Designing a nanobody against an HxlR-type helix-turn-helix protein

A tryptophan sits on a loop, next to an arginine, at the site studied here. The target is an HTH hxlR-type domain-containing protein from Eubacteriales, possibly just one domain of it. All structures and outcomes are computed, with no measured affinities behind them.

Target: MKPQTTMTEGFKLIHDIFRLRWIPEIISTIGEGYHGYNEILSQIDFLSNTELNRKLKVLLERNVIDKKESEGYYLNEFGEDLHHIFKHFSDMSDKYLT

Starting nanobody: EVQLVESGGGLVQAGESLRLSCAASGSLRRYNLVGWYRQPPGKQREGVAAIRLFGDLYYAESVKGRFAISKANAKNTVYLQMNSLRPEDTAVYYCKVKRGLEGYWGQGTQVTVSS

Folding the sequences together gives this model.
Amino acid sequence: MKPQTTMTEGFKLIHDIFRLRWIPEIISTIGEGYHGYNEILSQIDFLSNTELNRKLKVLLERNVIDKKESEGYYLNEFGEDLHHIFKHFSDMSDKYLT
Amino acid sequence: EVQLVESGGGLVQAGESLRLSCAASGSLRRYNLVGWYRQPPGKQREGVAAIRLFGDLYYAESVKGRFAISKANAKNTVYLQMNSLRPEDTAVYYCKVKRGLEGYWGQGTQVTVSS
């Protein structure tokens, strides 16, 4: 891939989300099937209620997740794409960092 | 599957220091969290200290200012420096690493602090 010809506002969009603390963990947790507030909280070590509340609000505002009443939080299409990117980073770490 | 082996526990008097080590069988660079947890007698296991992917450090309030977590990627080792120990710090201390949602635990090392 030649990123110089594809660097766009899409890169900025993704970067602005990745830089936020706890966001990659929260997205990944929801993407792995944990939809309830307490489920998400229990899966992420050292995450406080205050931080989770703030970050869920950010993810809703950024149209990364949706809240389904009585069912919890789900990734929308954008959130699923972000989750795929995080998984790819894990593959790269396995390949390039020993 | 990574193997984690803790060492450095023991019996000490209040006010003394201990340094725990956790040797990993593989690269720590694969994990988005490395940390120390403890289980006091008759209580649930609780988080003590952790290092997240970008170097963020987290400490339980009860240990802030007394404990320091660090890691040496070249040695695949996580450390917990425990200063000014108190009887309330008595617990089995566990090392943990996570990749995504997958957590891997060591066998634990006993720390006992007498008054």

Nanobody residues are numbered sequentially along the chain. Every swap is in the nanobody, and each mutant is compared with the parent, the best design so far.

Mutant 1. A50Y/R52L/Y58W/K98H changes CDR2 and CDR3. Ala50 touches target Phe46, Tyr58 touches Trp22 and Phe46, Arg52 meets Trp22 and pairs with Glu25, and Lys98 engages Asp45 and the Gln43 backbone. The mutant scores far below the parent, with no reliable docking. Lost salt bridges and crowding around Phe46 are both plausible causes.

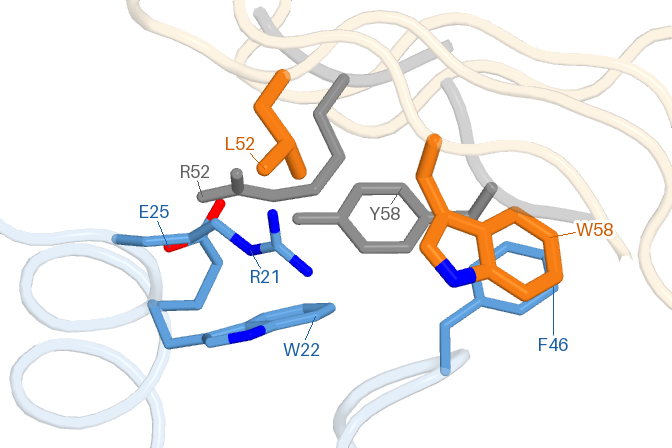
Y58W and R52L near target Arg21, Trp22, Glu25 and Phe46, with old side chains gray, new ones orange and the target blue. Throughout, dashed lines are the polar contacts of just the one model drawn; some don't hold up in repeat predictions, and the text doesn't count them.

Mutant 2. In R30W/N32K/K96N/L101Y, CDR1's Arg30 starts out paired with target Asp94, and Asn32 grazes Glu25. In CDR3, Lys96 pairs with Asp45 and Leu101 rests on Glu32 and Tyr34. The set is predicted to diminish binding sharply and yields no dependable pose. Removing positive partners of target aspartates may contribute.

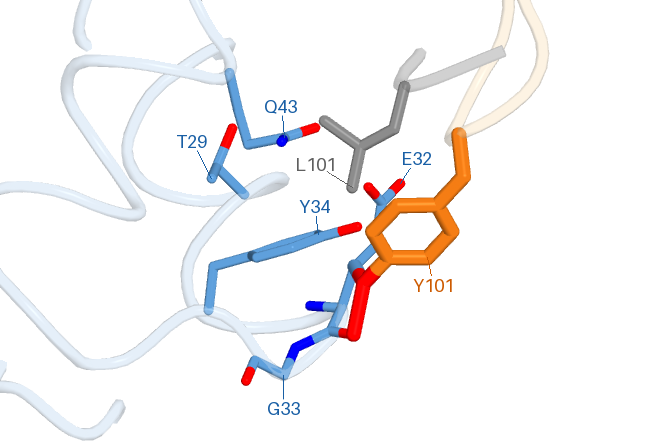
L101Y near target Thr29, Glu32, Gly33, Tyr34 and Gln43.

Mutant 3. E102V replaces a CDR3 glutamate that has no lasting contact with the target. The mutant scores level with the parent. Valine finds no partner either, which probably explains the indifference.

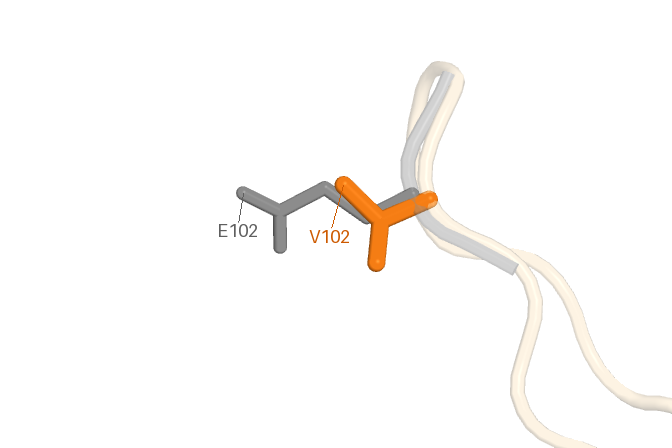
E102V, with no target residue near enough to draw.

Mutant 4. L33G/A50S/D56M/R99I alters all three loops. Leu33 brushes target Asp45 and Phe46, Ala50 touches Phe46, Asp56 lies against Arg21, and Arg99 pairs with Asp94. Predicted binding falls steeply, and the placement becomes uncertain. Both nonpolar surface and complementary charges are removed, so no single swap can be blamed.

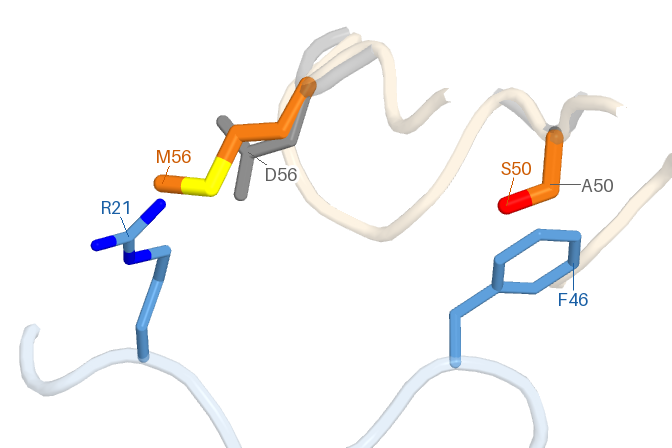
D56M and A50S laid onto the parent's pose, near target Arg21 and Phe46.

Mutant 5. D56L changes only the CDR2 aspartate lying against target Arg21. It is predicted to diminish binding greatly, leaving no trustworthy pose. Leucine is similar in size but uncharged, which suggests that the arginine needs an acidic neighbour.

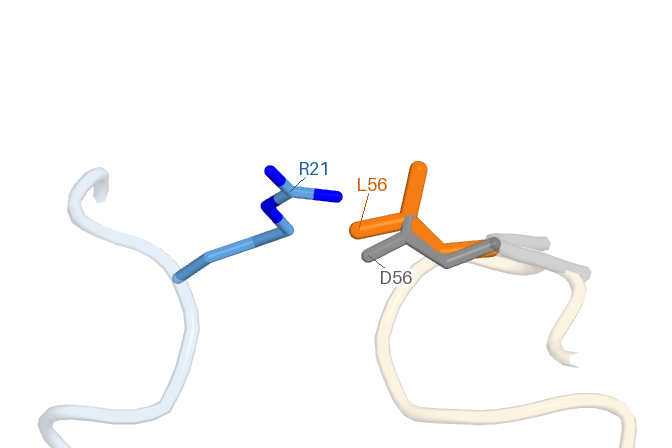
D56L laid onto the parent's pose, near target Arg21.

Mutant 6. E102K reverses the charge of CDR3's Glu102, which has no steady target partner. Predicted binding is essentially unchanged. Lysine also stays out of contact, so charge here seems unimportant.

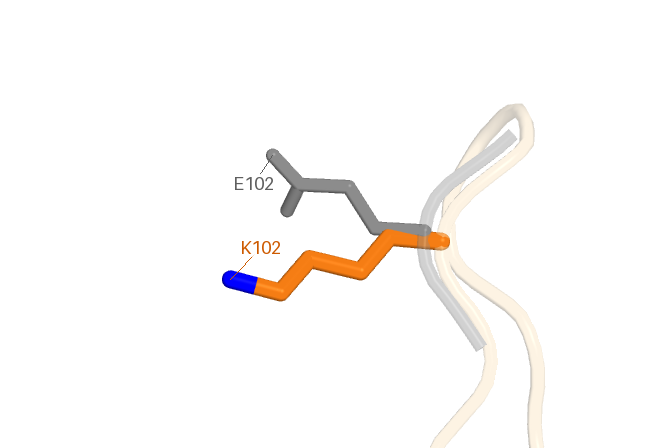
E102K, with no target residue within drawing range.

Mutant 7. S27H enlarges a CDR1 serine that touches target Thr98. The mutant ties with the parent. Histidine keeps that contact and hydrogen-bonds to the Thr98 backbone, while the nanobody's Arg30 loses its salt bridge to Asp94. The gain and loss may cancel.

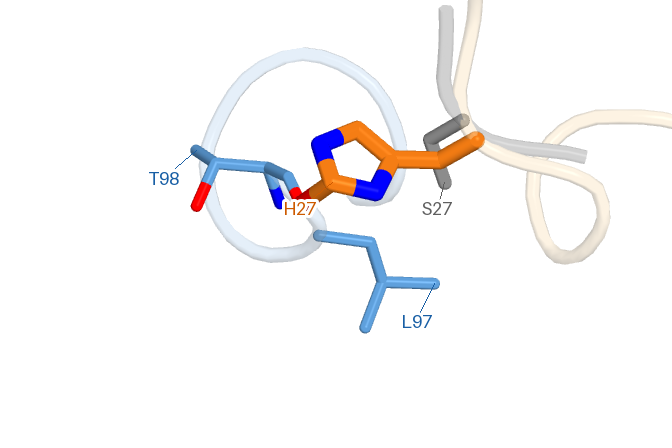
S27H near target Leu97 and Thr98.

Mutant 8. Y58L replaces the CDR2 tyrosine resting on target Trp22 and Phe46. The swap is predicted to boost binding, and this mutant becomes the parent. Leucine touches the same rings, perhaps fitting them more comfortably than the larger tyrosine. The gain comes although the nanobody's Arg30 lets go of Asp94 and its Arg52 sits near the like-charged Arg21.

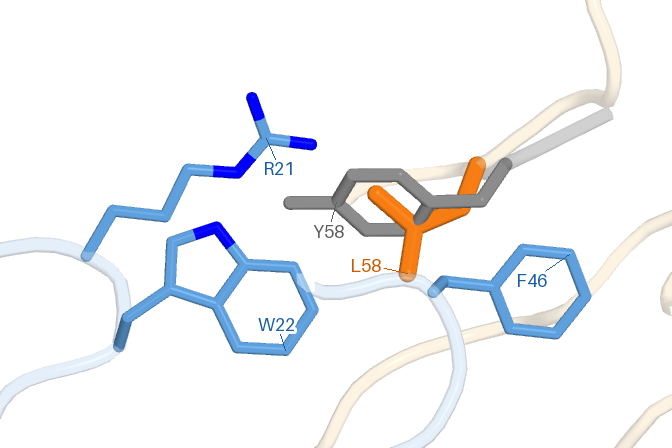
Y58L near target Arg21, Trp22 and Phe46.

Mutant 9. E102V is tried on the Leu58 parent, where Glu102 still lacks a stable target contact. It makes no appreciable difference to predicted binding. Valine again remains outside the interface.

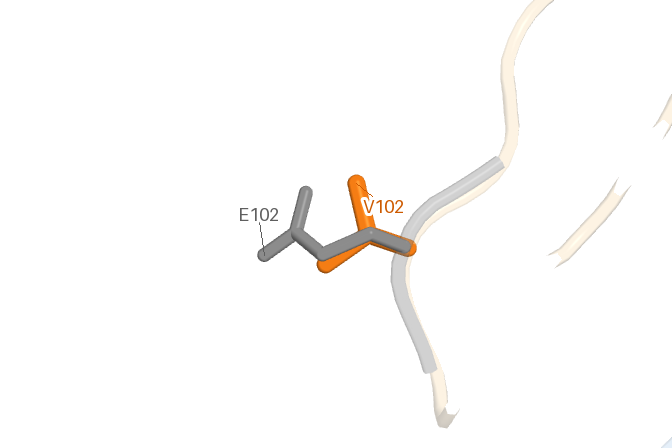
E102V, with no target residue close enough to show.

Mutant 10. R29H replaces a CDR1 arginine lying on target Leu97. The mutant scores about even with the parent. Histidine exchanges that packing for a hydrogen bond to the Thr98 backbone, apparently a fair trade.

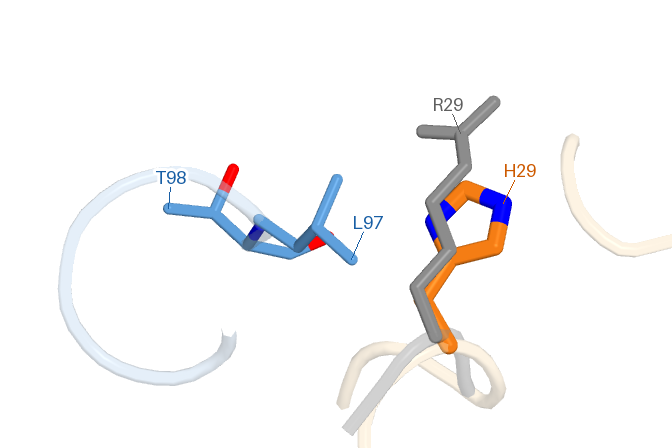
R29H near target Leu97 and Thr98.

Mutant 11. D56E lengthens the CDR2 aspartate, which in this parent forms a salt bridge with target Arg21. The mutant scores above the parent and replaces it. Glutamate keeps the bridge and also packs against the arginine. Its extra methylene probably adds contact while preserving the charge that leucine lacks.

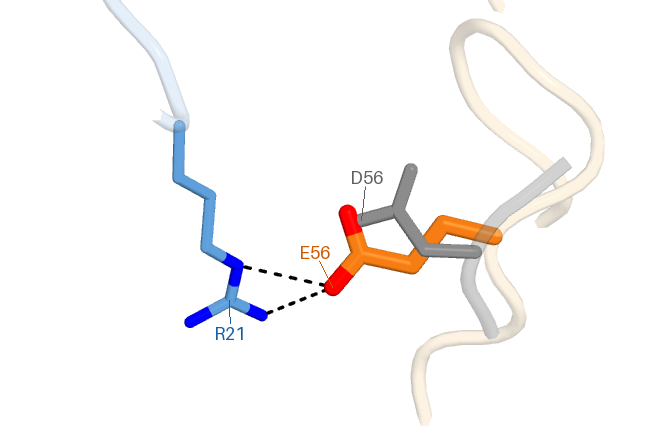
D56E near target Arg21.

Mutant 12. R29H returns on the Glu56 parent, whose Arg29 still touches target Leu97. Predicted binding holds steady. This time histidine simply packs on Leu97, suggesting that the contact does not require arginine.

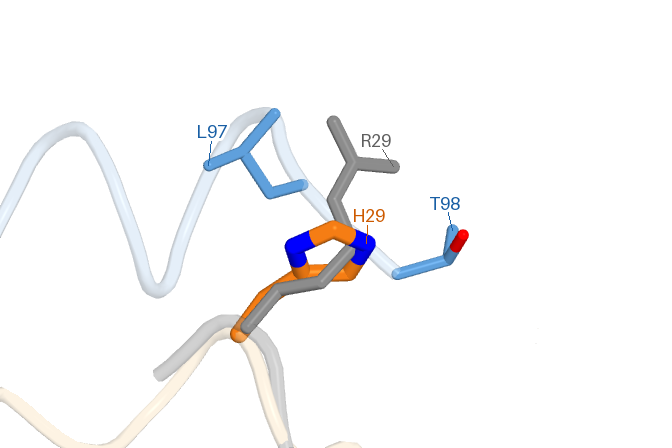
R29H beside target Leu97 and Thr98.

Mutant 13. S27K/A50I/L58A/L101F spans the site. Ser27 hydrogen-bonds to the target's Thr98 backbone, Ala50 touches Phe46, Leu58 covers Trp22 and Phe46, and Leu101 meets Thr29, Glu32 and Tyr34. The mutant scores far below the parent. Ile50 keeps Phe46, but Lys27 only packs on Thr98, Ala58 misses Trp22, and Phe101 loses Thr29. These losses may outweigh the new packing of the nanobody's Leu53 on Glu25 and Phe86.

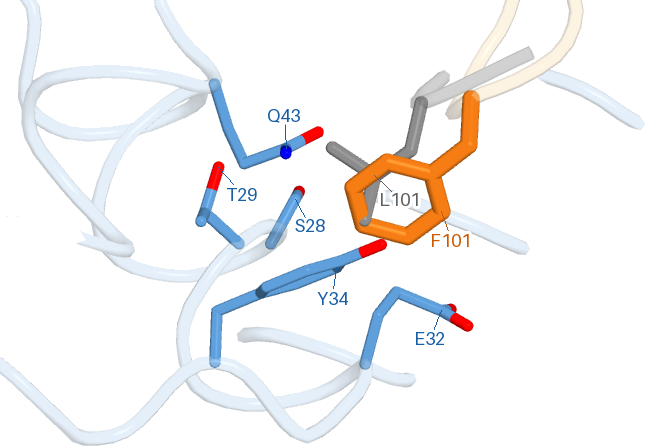
L101F near target Ser28, Thr29, Glu32, Tyr34 and Gln43.

Mutant 14. L33F/R52I/K96L/R99N replaces Leu33, which grazes target Asp45, and the basic residues paired with Glu25 (Arg52), Asp45 (Lys96) and Asp94 (Arg99). Together the swaps are predicted to diminish binding severely. Phe33 packs on Asp45 and Phe46, Ile52 retains Trp22, and Asn99 hydrogen-bonds to Ser90. However, Leu96 makes no steady contact, and framework Tyr37 leaves Phe46. The vanished salt bridges are the likeliest cause.

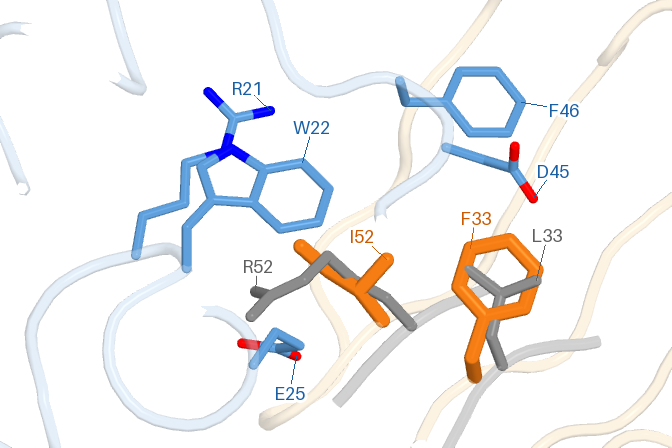
R52I and L33F near target Arg21, Trp22, Glu25, Asp45 and Phe46.

Mutant 15. R29Y/G55D/E56D/L58V changes CDR1 and CDR2. Arg29 touches target Leu97, Gly55 has no regular partner, Glu56 packs and pairs with Arg21, and Leu58 covers Trp22 and Phe46. The combination is predicted to boost binding and becomes the parent. Tyr29 and Val58 keep their predecessors' partners, Asp56 keeps the salt bridge, and Asp55 makes no lasting contact. The nanobody's Leu53 now packs on Glu25, and its Leu57 gains a backbone hydrogen bond to Arg21. CDR2 may be better seated, though no individual swap can take the credit.

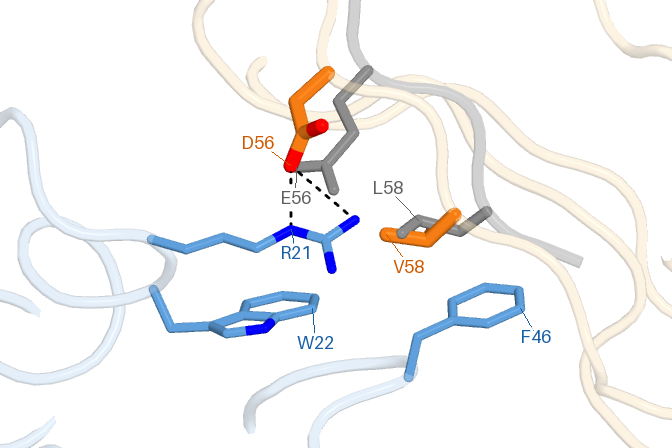
L58V and E56D near target Arg21, Trp22 and Phe46.

Mutant 16. S27N/R52H/F54L/D56I revisits the same loops. Ser27 skims target Thr98, Arg52 touches Trp22 and pairs with Glu25, Phe54 rests on Phe18, and Asp56 pairs with Arg21. This mutant scores far below the parent. Asn27 and His52 hydrogen-bond to the backbones of Leu97 and Asp45 respectively, but Leu54 loses Phe18 and Ile56 merely packs on Arg21. Losing the charge pairs with Glu25 and Arg21 probably hurts, the latter echoing D56L.

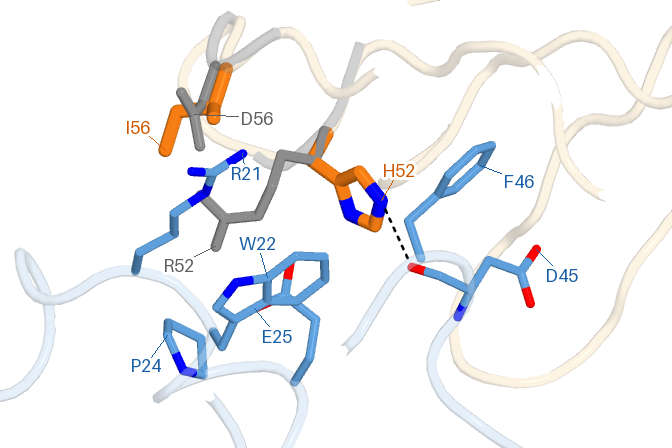
R52H and D56I near target Arg21, Trp22, Pro24, Glu25, Asp45 and Phe46.

Mutant 17. V58I adds a carbon to the CDR2 valine on target Trp22 and Phe46. The mutant scores alongside the parent, which stays. Isoleucine touches the same rings, so either branched side chain seems adequate.

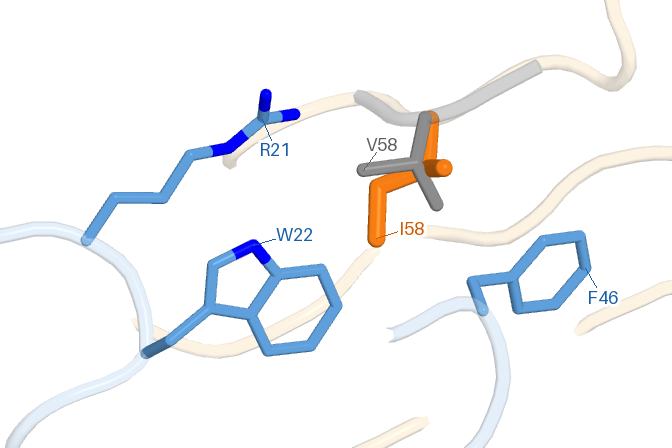
V58I near target Arg21, Trp22 and Phe46.

The best design is mutant 15, which differs from the start by R29Y/G55D/Y58V. It scores far above the start and has a confidently predicted interface.

Final nanobody: EVQLVESGGGLVQAGESLRLSCAASGSLYRYNLVGWYRQPPGKQREGVAAIRLFDDLVYAESVKGRFAISKANAKNTVYLQMNSLRPEDTAVYYCKVKRGLEGYWGQGTQVTVSS

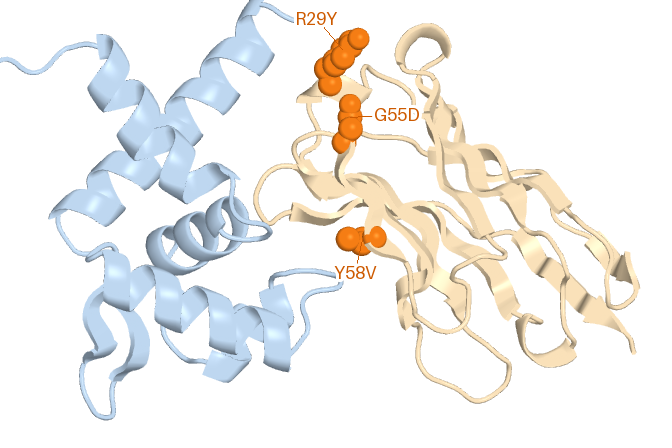
The final complex, with the target pale blue, the nanobody pale orange and side chains that differ from the start as orange spheres.

What does this target want? The predictions favor an acid at nanobody position 56, facing target Arg21. Glutamate beats aspartate in a direct comparison, although the best design carries aspartate. At position 58 they favor a branched aliphatic side chain against Trp22 and Phe46: leucine beats tyrosine, and valine and isoleucine perform alike.

They also favor keeping the nanobody's Arg52, Lys96, Lys98 and Arg99 opposite target Glu25, Asp45 and Asp94, though these are only changed in groups. Around those charges, the nanobody's Tyr37 and Ala50 meet Phe46, Leu53 meets Pro24 and Glu25, Phe54 meets Phe18, and Leu101 meets Glu32 and Tyr34. Positions 27, 29 and 102 appear tolerant. The changes to avoid are a hydrophobic residue at 56, stripping away the basic residues and, more tentatively, shrinking 58 until it misses Trp22.